Exploring an antibody interface on a phage head-tail joining protein

The surface this antibody Fv covers belongs to a head-tail joining protein from an unclassified Caudoviricetes phage. It is made of strands and neighbouring loops, with an acidic stretch, several exposed hydrophobic side chains and the start of the protein chain.

Target: MAQEEFYLPGNLTGIATSGQFNGPEEDSEASVIYEHERCVAAWLEYTLENEGVSTTRRIQILPQPRNALSHSILPAGAKYRLIANVGNRGFFRGRIIY

Starting Fv: VH: QVQLVQSGAEVKKPGSSVKVSCKASGYTLSEYYLHWVRQAPGQGLEWIGWILAGYDLVEYNEKFKGKATITADESTNTAYMELSSLRSEDTAVYYCARRSKYSPLGYWGQGTLVTVSS VL: DIQMTQSPSTLSASVGDRVTITCRSSQSLLYLNNVNYLEWYQQKPGKAPKLLIYKASNLQSGVPARFSGSGSGTEFTLTISSLQPDDFATYYCFQGMTRVATFGQGTKVEVK

Every structure and binding change here is computed, with none measured. Numbering is sequential along each chain and follows no antibody scheme. Binder residues are marked VH or VL, and all others belong to the target. Each mutant is built on and compared with the baseline, the best design so far.

Mutant 1. VL Y31R replaces a CDR-L1 tyrosine that packs against Ile73 and hydrogen-bonds to its backbone. Would you expect this to push affinity up or down? Prediction: down. The mutant cannot be placed reliably on the target, so its new contacts are unknown. In these surroundings, arginine may be a poor substitute for the ring's fit against Ile73. The baseline stays.

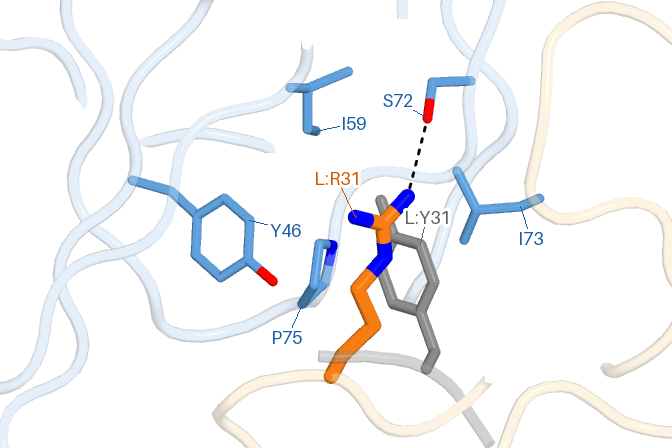
VL Y31R near target Tyr46, Ile59, Ser72, Ile73 and Pro75, with the old side chain gray, the new one orange and the target's residues blue. Each close-up shows one of several predicted models, with close polar atoms joined by dashes; the discussion ignores those that don't recur across predictions.

Mutant 2. VH E59D+K101E changes VH Glu59, which has no steady target contact, and VH Lys101, which lies against Glu26. In the model, does the complex tighten or loosen? Prediction: it loosens greatly. No dependable pose emerges, and the baseline stands. Putting a negative charge beside Glu26 plausibly causes repulsion, though the two mutations are not tested apart.

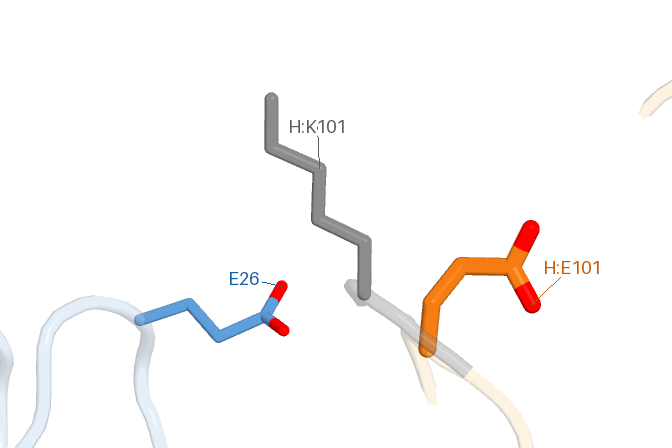
VH K101E beside target Glu26.

Mutant 3. VH L52F + VL K55G alters a leucine resting on Met1 and a lysine that forms a salt bridge with Asp27. Is modelled binding lost? Prediction: yes, it declines sharply. The binding position becomes uncertain. Glycine cannot keep the salt bridge, and phenylalanine may crowd Met1; either could be responsible. Neither is kept.

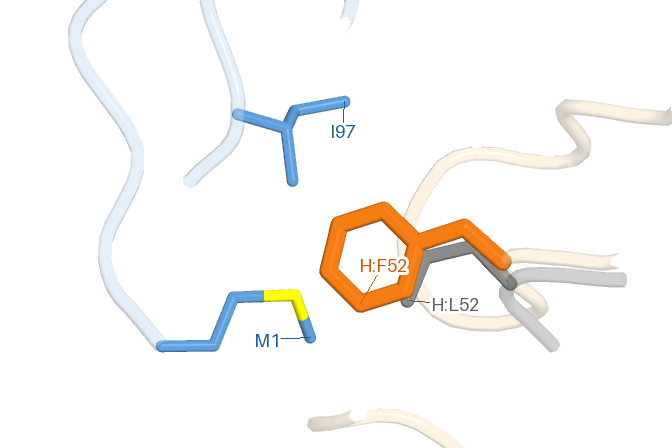
VH L52F overlaid on the earlier design's pose, with target Met1 and Ile97.

Mutant 4. VL Y31L returns to the tyrosine that packs on Ile73 and bonds to its backbone. Which way do you think predicted affinity moves? Prediction: down. The model settles on no clear pose, and the baseline stays. Leucine is hydrophobic, but its side chain cannot hydrogen-bond, so greasy contact alone may be insufficient here.

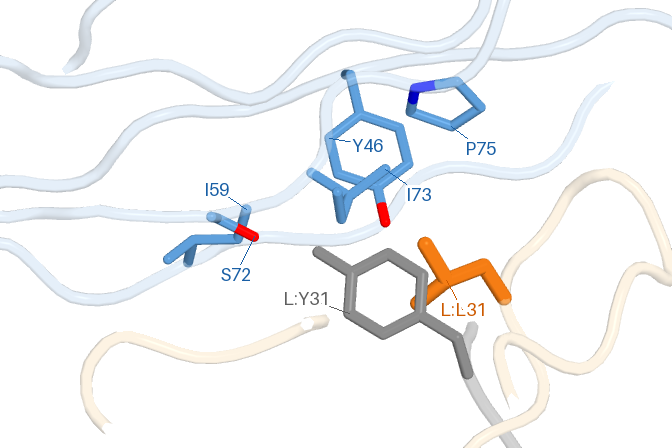
VL Y31L near target Tyr46, Ile59, Ser72, Ile73 and Pro75.

Mutant 5. VH H35I+R99I changes two neighbours of Glu29: VH His35 grazes it, while VH Arg99 packs against it and forms a salt bridge. Is the computed complex tighter or looser? Prediction: much looser. With no trustworthy pose, the explanation is an inference: two isoleucines would leave the acidic group without these polar partners. Both are discarded.

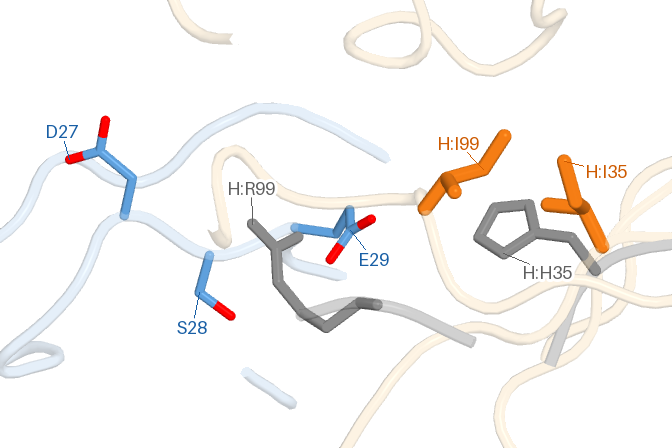
VH H35I+R99I overlaid on the earlier design's pose, with target Asp27, Ser28 and Glu29.

Mutant 6. VH Y55S + VL Y31D replaces two tyrosines. The VH ring covers Met1, Gln3 and Ile97, and the VL ring sits on Ile73. Does predicted binding suffer? Prediction: yes, heavily. The Fv finds no convincing placement, perhaps because short polar side chains leave both hydrophobic patches uncovered. The baseline is unchanged.

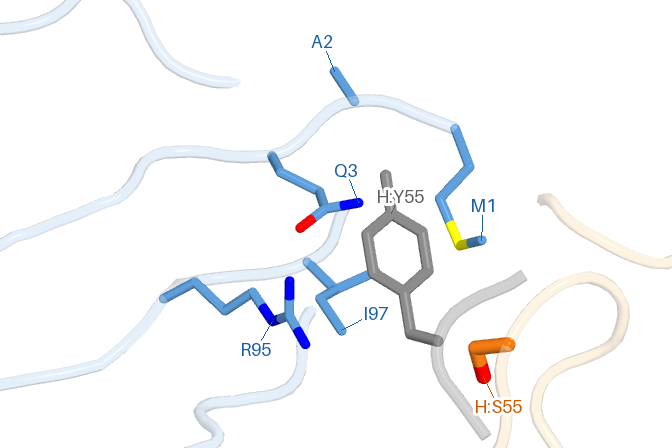
VH Y55S near target Met1, Ala2, Gln3, Arg95 and Ile97.

Mutant 7. VH R99K + VL L32G changes the arginine salt-bridged to Glu29 and a leucine packed against Tyr46 and Arg57. What is your guess for affinity, up or down? Prediction: up. VH Lys99 still packs on Glu29 but lacks the salt bridge, while the VL Gly32 backbone hydrogen-bonds to Tyr46 and Arg57. Nearby, VL Tyr31 gains contact with Ile59, and VL Asn33 leaves Pro75 to pack on Leu48 and bond to Asn50. Glycine may let CDR-L1 settle closer, although neither mutation can be credited alone. Both enter the baseline.

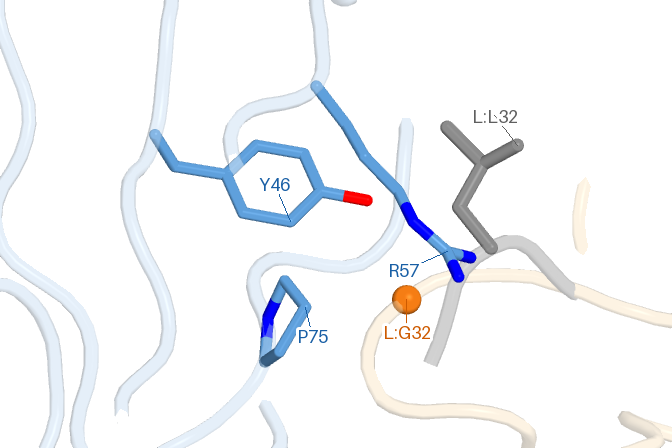
VL L32G with target Tyr46, Arg57 and Pro75.

Mutant 8. VH S103M changes a CDR-H3 serine that makes no steady contact with the target. Does the modelled complex tighten or loosen? Prediction: it tightens. The methionine packs against Asp27, Ser28 and Ile73, and its long, flexible side chain probably fills space that serine cannot reach. The gain comes even though VL Tyr31 loses both its contacts with Ile73 and VL Arg99 stops packing on His71. This mutant becomes the baseline.

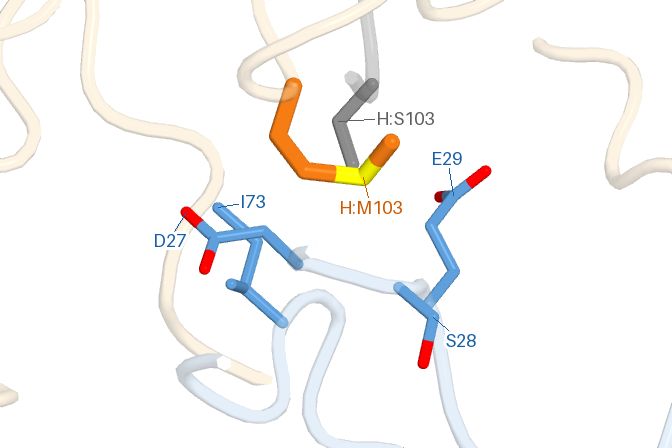
VH S103M with target Asp27, Ser28, Glu29 and Ile73.

Mutant 9. VL G96D+M97Y alters two CDR-L3 residues whose backbones hydrogen-bond to Ser72; the methionine also packs on Ile73. Is binding lost in the model? Prediction: yes, it falls steeply. The pose is unresolved, but larger side chains could disturb a loop that lies close enough to bond through its backbone. Neither mutation is retained.

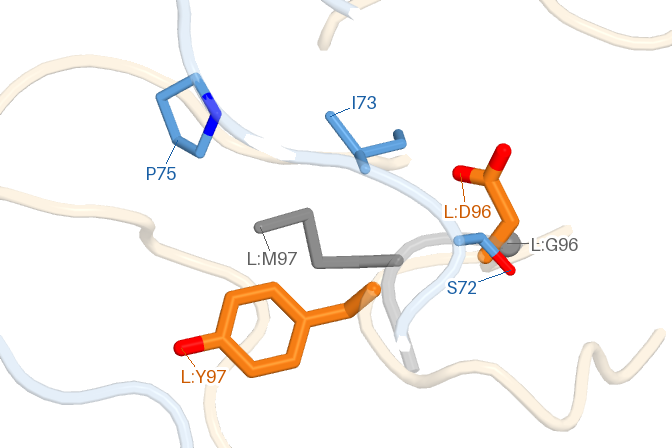
VL G96D+M97Y overlaid on the earlier design's pose, with target Ser72, Ile73 and Pro75.

Mutant 10. VL Y31R+R99Q changes a tyrosine that now only brushes Tyr46 and Arg57, and an arginine lying against Leu69 and Ser70. Do you expect affinity to rise or fall? Prediction: it rises. VL Arg31 packs on Ile59 and Pro75 and bonds to the Ile73 backbone. VL Gln99 packs on Ser70 and bonds to the backbones of Leu69 and His71, with its own backbone also pairing with His71. Elsewhere, VH Trp50 gains Leu69 and VL Asn33 regains Pro75, while VH Tyr33 loses Ala30 and VL Asn34 loses a bond to Arg57.

The added backbone bonds are a plausible source of the gain. VL Y31R alone lowers predicted affinity in the starting design, so either glutamine outweighs it or the altered surroundings now suit arginine. Both mutations join the baseline.

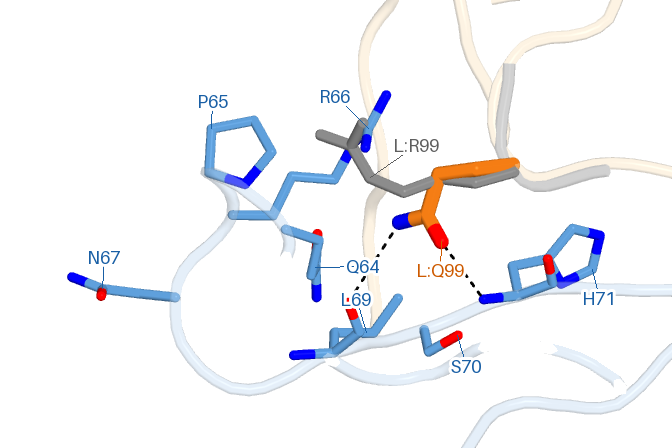
VL R99Q along the target stretch that includes Arg66, Leu69, Ser70 and His71.

Mutant 11. VH L52I+Y55F makes two conservative changes in CDR-H2, where the leucine touches Met1 and the tyrosine touches Met1 and Ile97. In the computation, is the complex tighter or looser? Prediction: far looser. No reliable pose remains, and the baseline stays. The leucine's shape or the tyrosine's hydroxyl may matter, but the known contacts do not explain so large a drop.

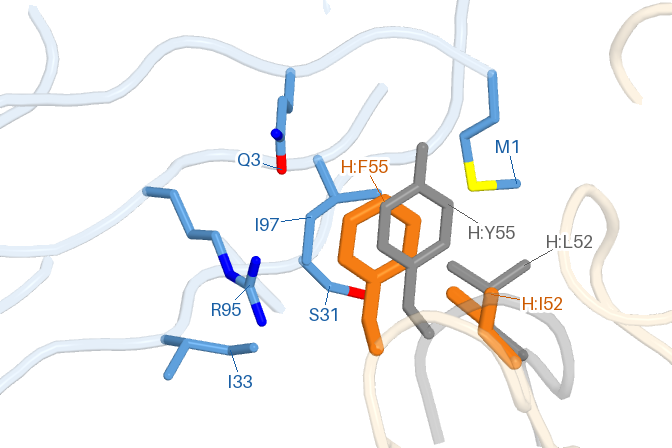
VH L52I+Y55F near target Met1, Gln3, Ser31, Ile33, Arg95 and Ile97.

Mutant 12. VH H35Y+E59W replaces a histidine now hydrogen-bonded to Glu29 and a glutamate now salt-bridged to Arg66. Does modelled binding decline? Prediction: no, it is roughly preserved. VH Tyr35 packs on Glu29 and bonds to it and to His71, VH Trp59 packs on Arg66 and Leu69, and VL Met97 regains Ile73. The new contacts may simply offset the lost salt bridge. With no clear gain, the baseline stands.

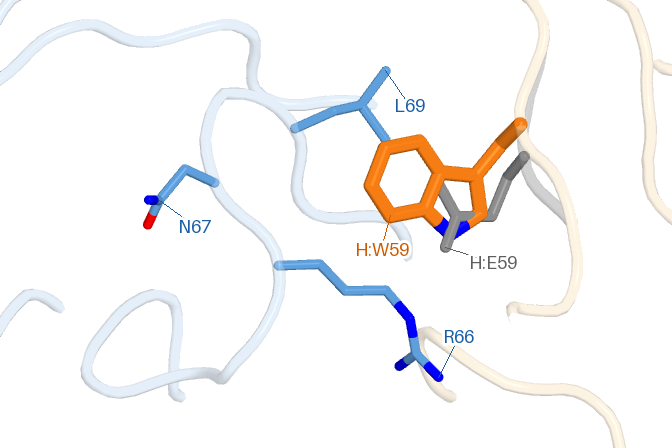
VH E59W with target Arg66, Asn67 and Leu69.

Mutant 13. VH Y55R+M103T changes the tyrosine over Met1 and Ile97 and the methionine against Asp27, Ser28, Glu29 and Ile73. In your opinion, does predicted affinity go up or down? Prediction: a long way down. The model cannot position this mutant with confidence. Threonine is probably too short to replace the methionine's packing, and arginine brings charge to a hydrophobic patch near Arg95. Both are dropped.

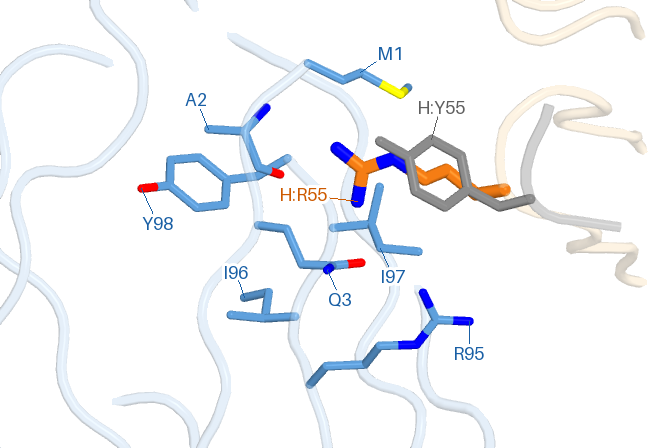
VH Y55R overlaid on the earlier design's pose, near target Met1, Gln3, Arg95 and Ile97.

Mutant 14. VL G32L+G96A gives side chains to two glycines. The first bonds to Tyr46 through its backbone, and the second lightly touches Ile73. Does this tighten or loosen the modelled complex? Prediction: it loosens it greatly. VL Leu32 keeps the bond and packs on Tyr46, Thr55, Thr56 and Arg57, VL Ala96 still only grazes Ile73, and VL Gln99 loses its packing on Ser70. The contacts do little to explain the loss; one or both loops may need glycine's flexibility. The baseline keeps both glycines.

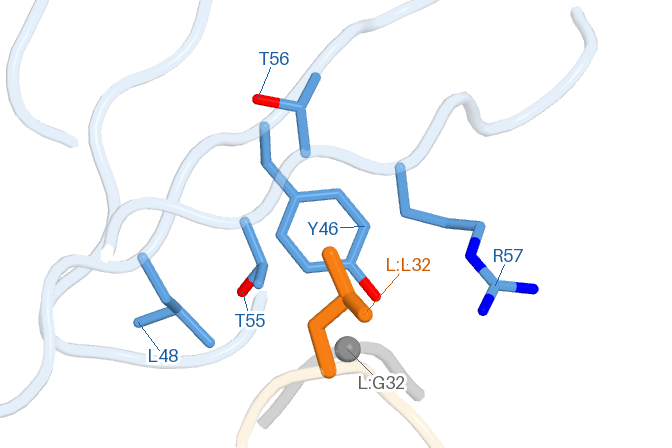
VL G32L with target Tyr46, Leu48, Thr55, Thr56 and Arg57.

Mutant 15. VH V58Y+K99R changes a valine at the fringe of Leu69 and the lysine packed on Glu29. Is any predicted binding lost? Prediction: no, it stays about level. VH Tyr58 scarcely reaches Leu69, and VH Arg99 restores the salt bridge to Glu29. Either basic residue seems acceptable there, which hints that VL L32G drives the gain in mutant 7. The baseline is unchanged.

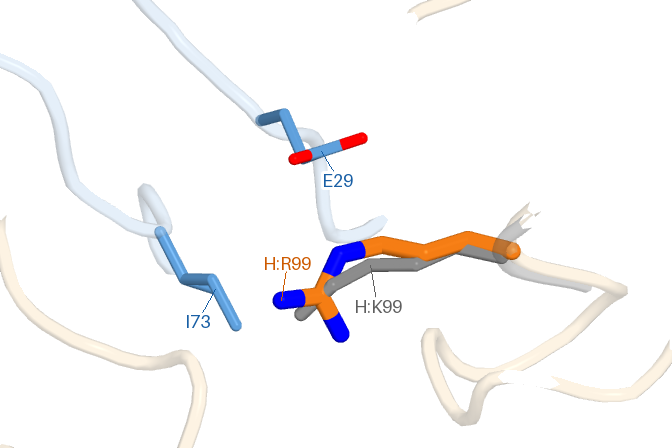
VH K99R with target Glu29 and Ile73.

Mutant 16. VH L52Y+Y55H alters the leucine on Met1 and the tyrosine on Met1 and Ile97. Would you call affinity up or down? Prediction: down, by a wide margin. The pose is again in doubt, and the baseline stays. Enlarging one side chain while making the other smaller and more polar may spoil a close fit around Met1.

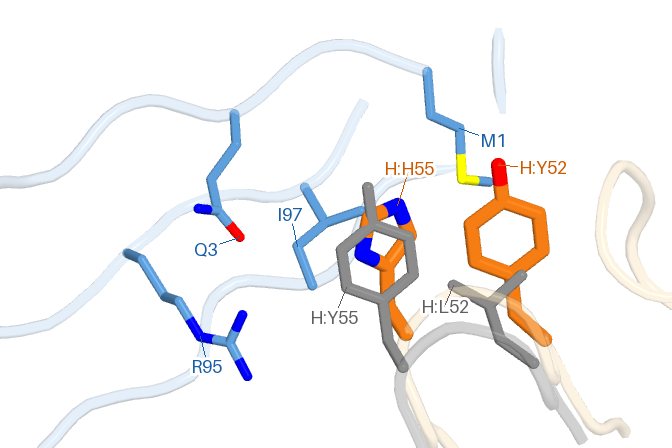
VH L52Y+Y55H overlaid on the earlier design's pose, with target Met1, Gln3, Arg95 and Ile97.

Mutant 17. VH L57H replaces a CDR-H2 leucine packed against Ile33. Does the model give a tighter or looser complex? Prediction: a much looser one. The histidine touches Ile33 and Leu69. VH Lys99 gains a salt bridge to Glu29 and VL Arg31 a bond to Ser72, but packing is lost between VL Arg31 and Pro75 and between VL Gln99 and Ser70. A polar ring probably suits this hydrophobic spot poorly. The leucine stays.

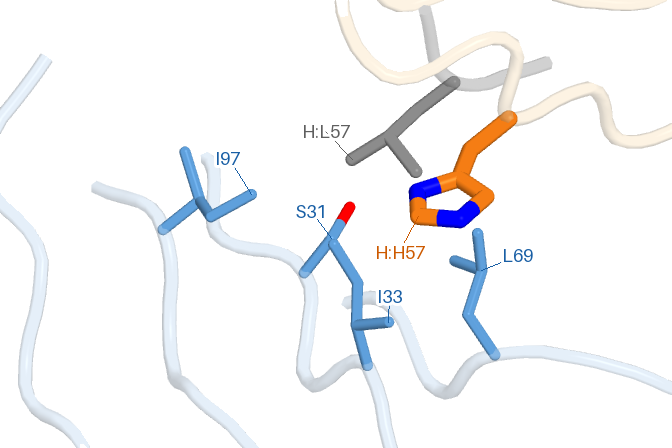
VH L57H with target Ser31, Ile33, Leu69 and Ile97.

The best design overall is mutant 10, carrying VH R99K+S103M and VL Y31R+L32G+R99Q. Its interface is modelled with confidence, and it is predicted to bind far better than the starting Fv.

Final Fv: VH: QVQLVQSGAEVKKPGSSVKVSCKASGYTLSEYYLHWVRQAPGQGLEWIGWILAGYDLVEYNEKFKGKATITADESTNTAYMELSSLRSEDTAVYYCARKSKYMPLGYWGQGTLVTVSS VL: DIQMTQSPSTLSASVGDRVTITCRSSQSLLRGNNVNYLEWYQQKPGKAPKLLIYKASNLQSGVPARFSGSGSGTEFTLTISSLQPDDFATYYCFQGMTQVATFGQGTKVEVK

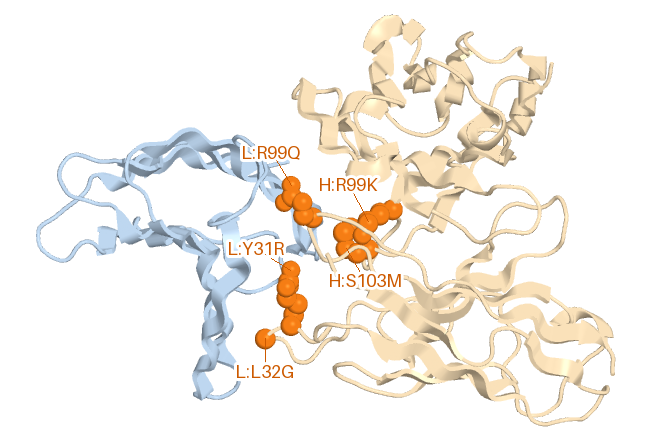
The whole final complex, with the target pale blue, the binder pale orange and side chains that differ from the start as orange spheres.

Against this target, the predictions favor close hydrophobic packing by VH Leu52 and Tyr55 around Met1 and Ile97, and by VH Leu57 on Ile33. Aromatic VH Tyr33 and Trp50 meet His71 in the final model, though neither is varied. The acidic stretch appears to suit positive partners: VH Lys101 for Glu26, VL Lys55 for Asp27, and lysine or arginine at VH 99 for Glu29. Beside it, methionine at VH 103 reaches across to Ile73 and gives the only predicted gain traced to a single mutation.

Along Leu69 to Ile73, the predictions favor hydrogen bonds to the target's backbone, supplied by VL Gln99, Met97 and Arg31, with that arginine favored only alongside the other retained mutations. They also favor keeping glycine at VL 32 and 96.

The changes to avoid, on these predictions, are a polar ring at VH 57, even mild reshaping of the VH 52 and 55 pair, loss or reversal of charge opposite the acidic stretch, and added bulk at those VL glycines. Most of these warnings rest on paired mutations, so the share of each remains uncertain.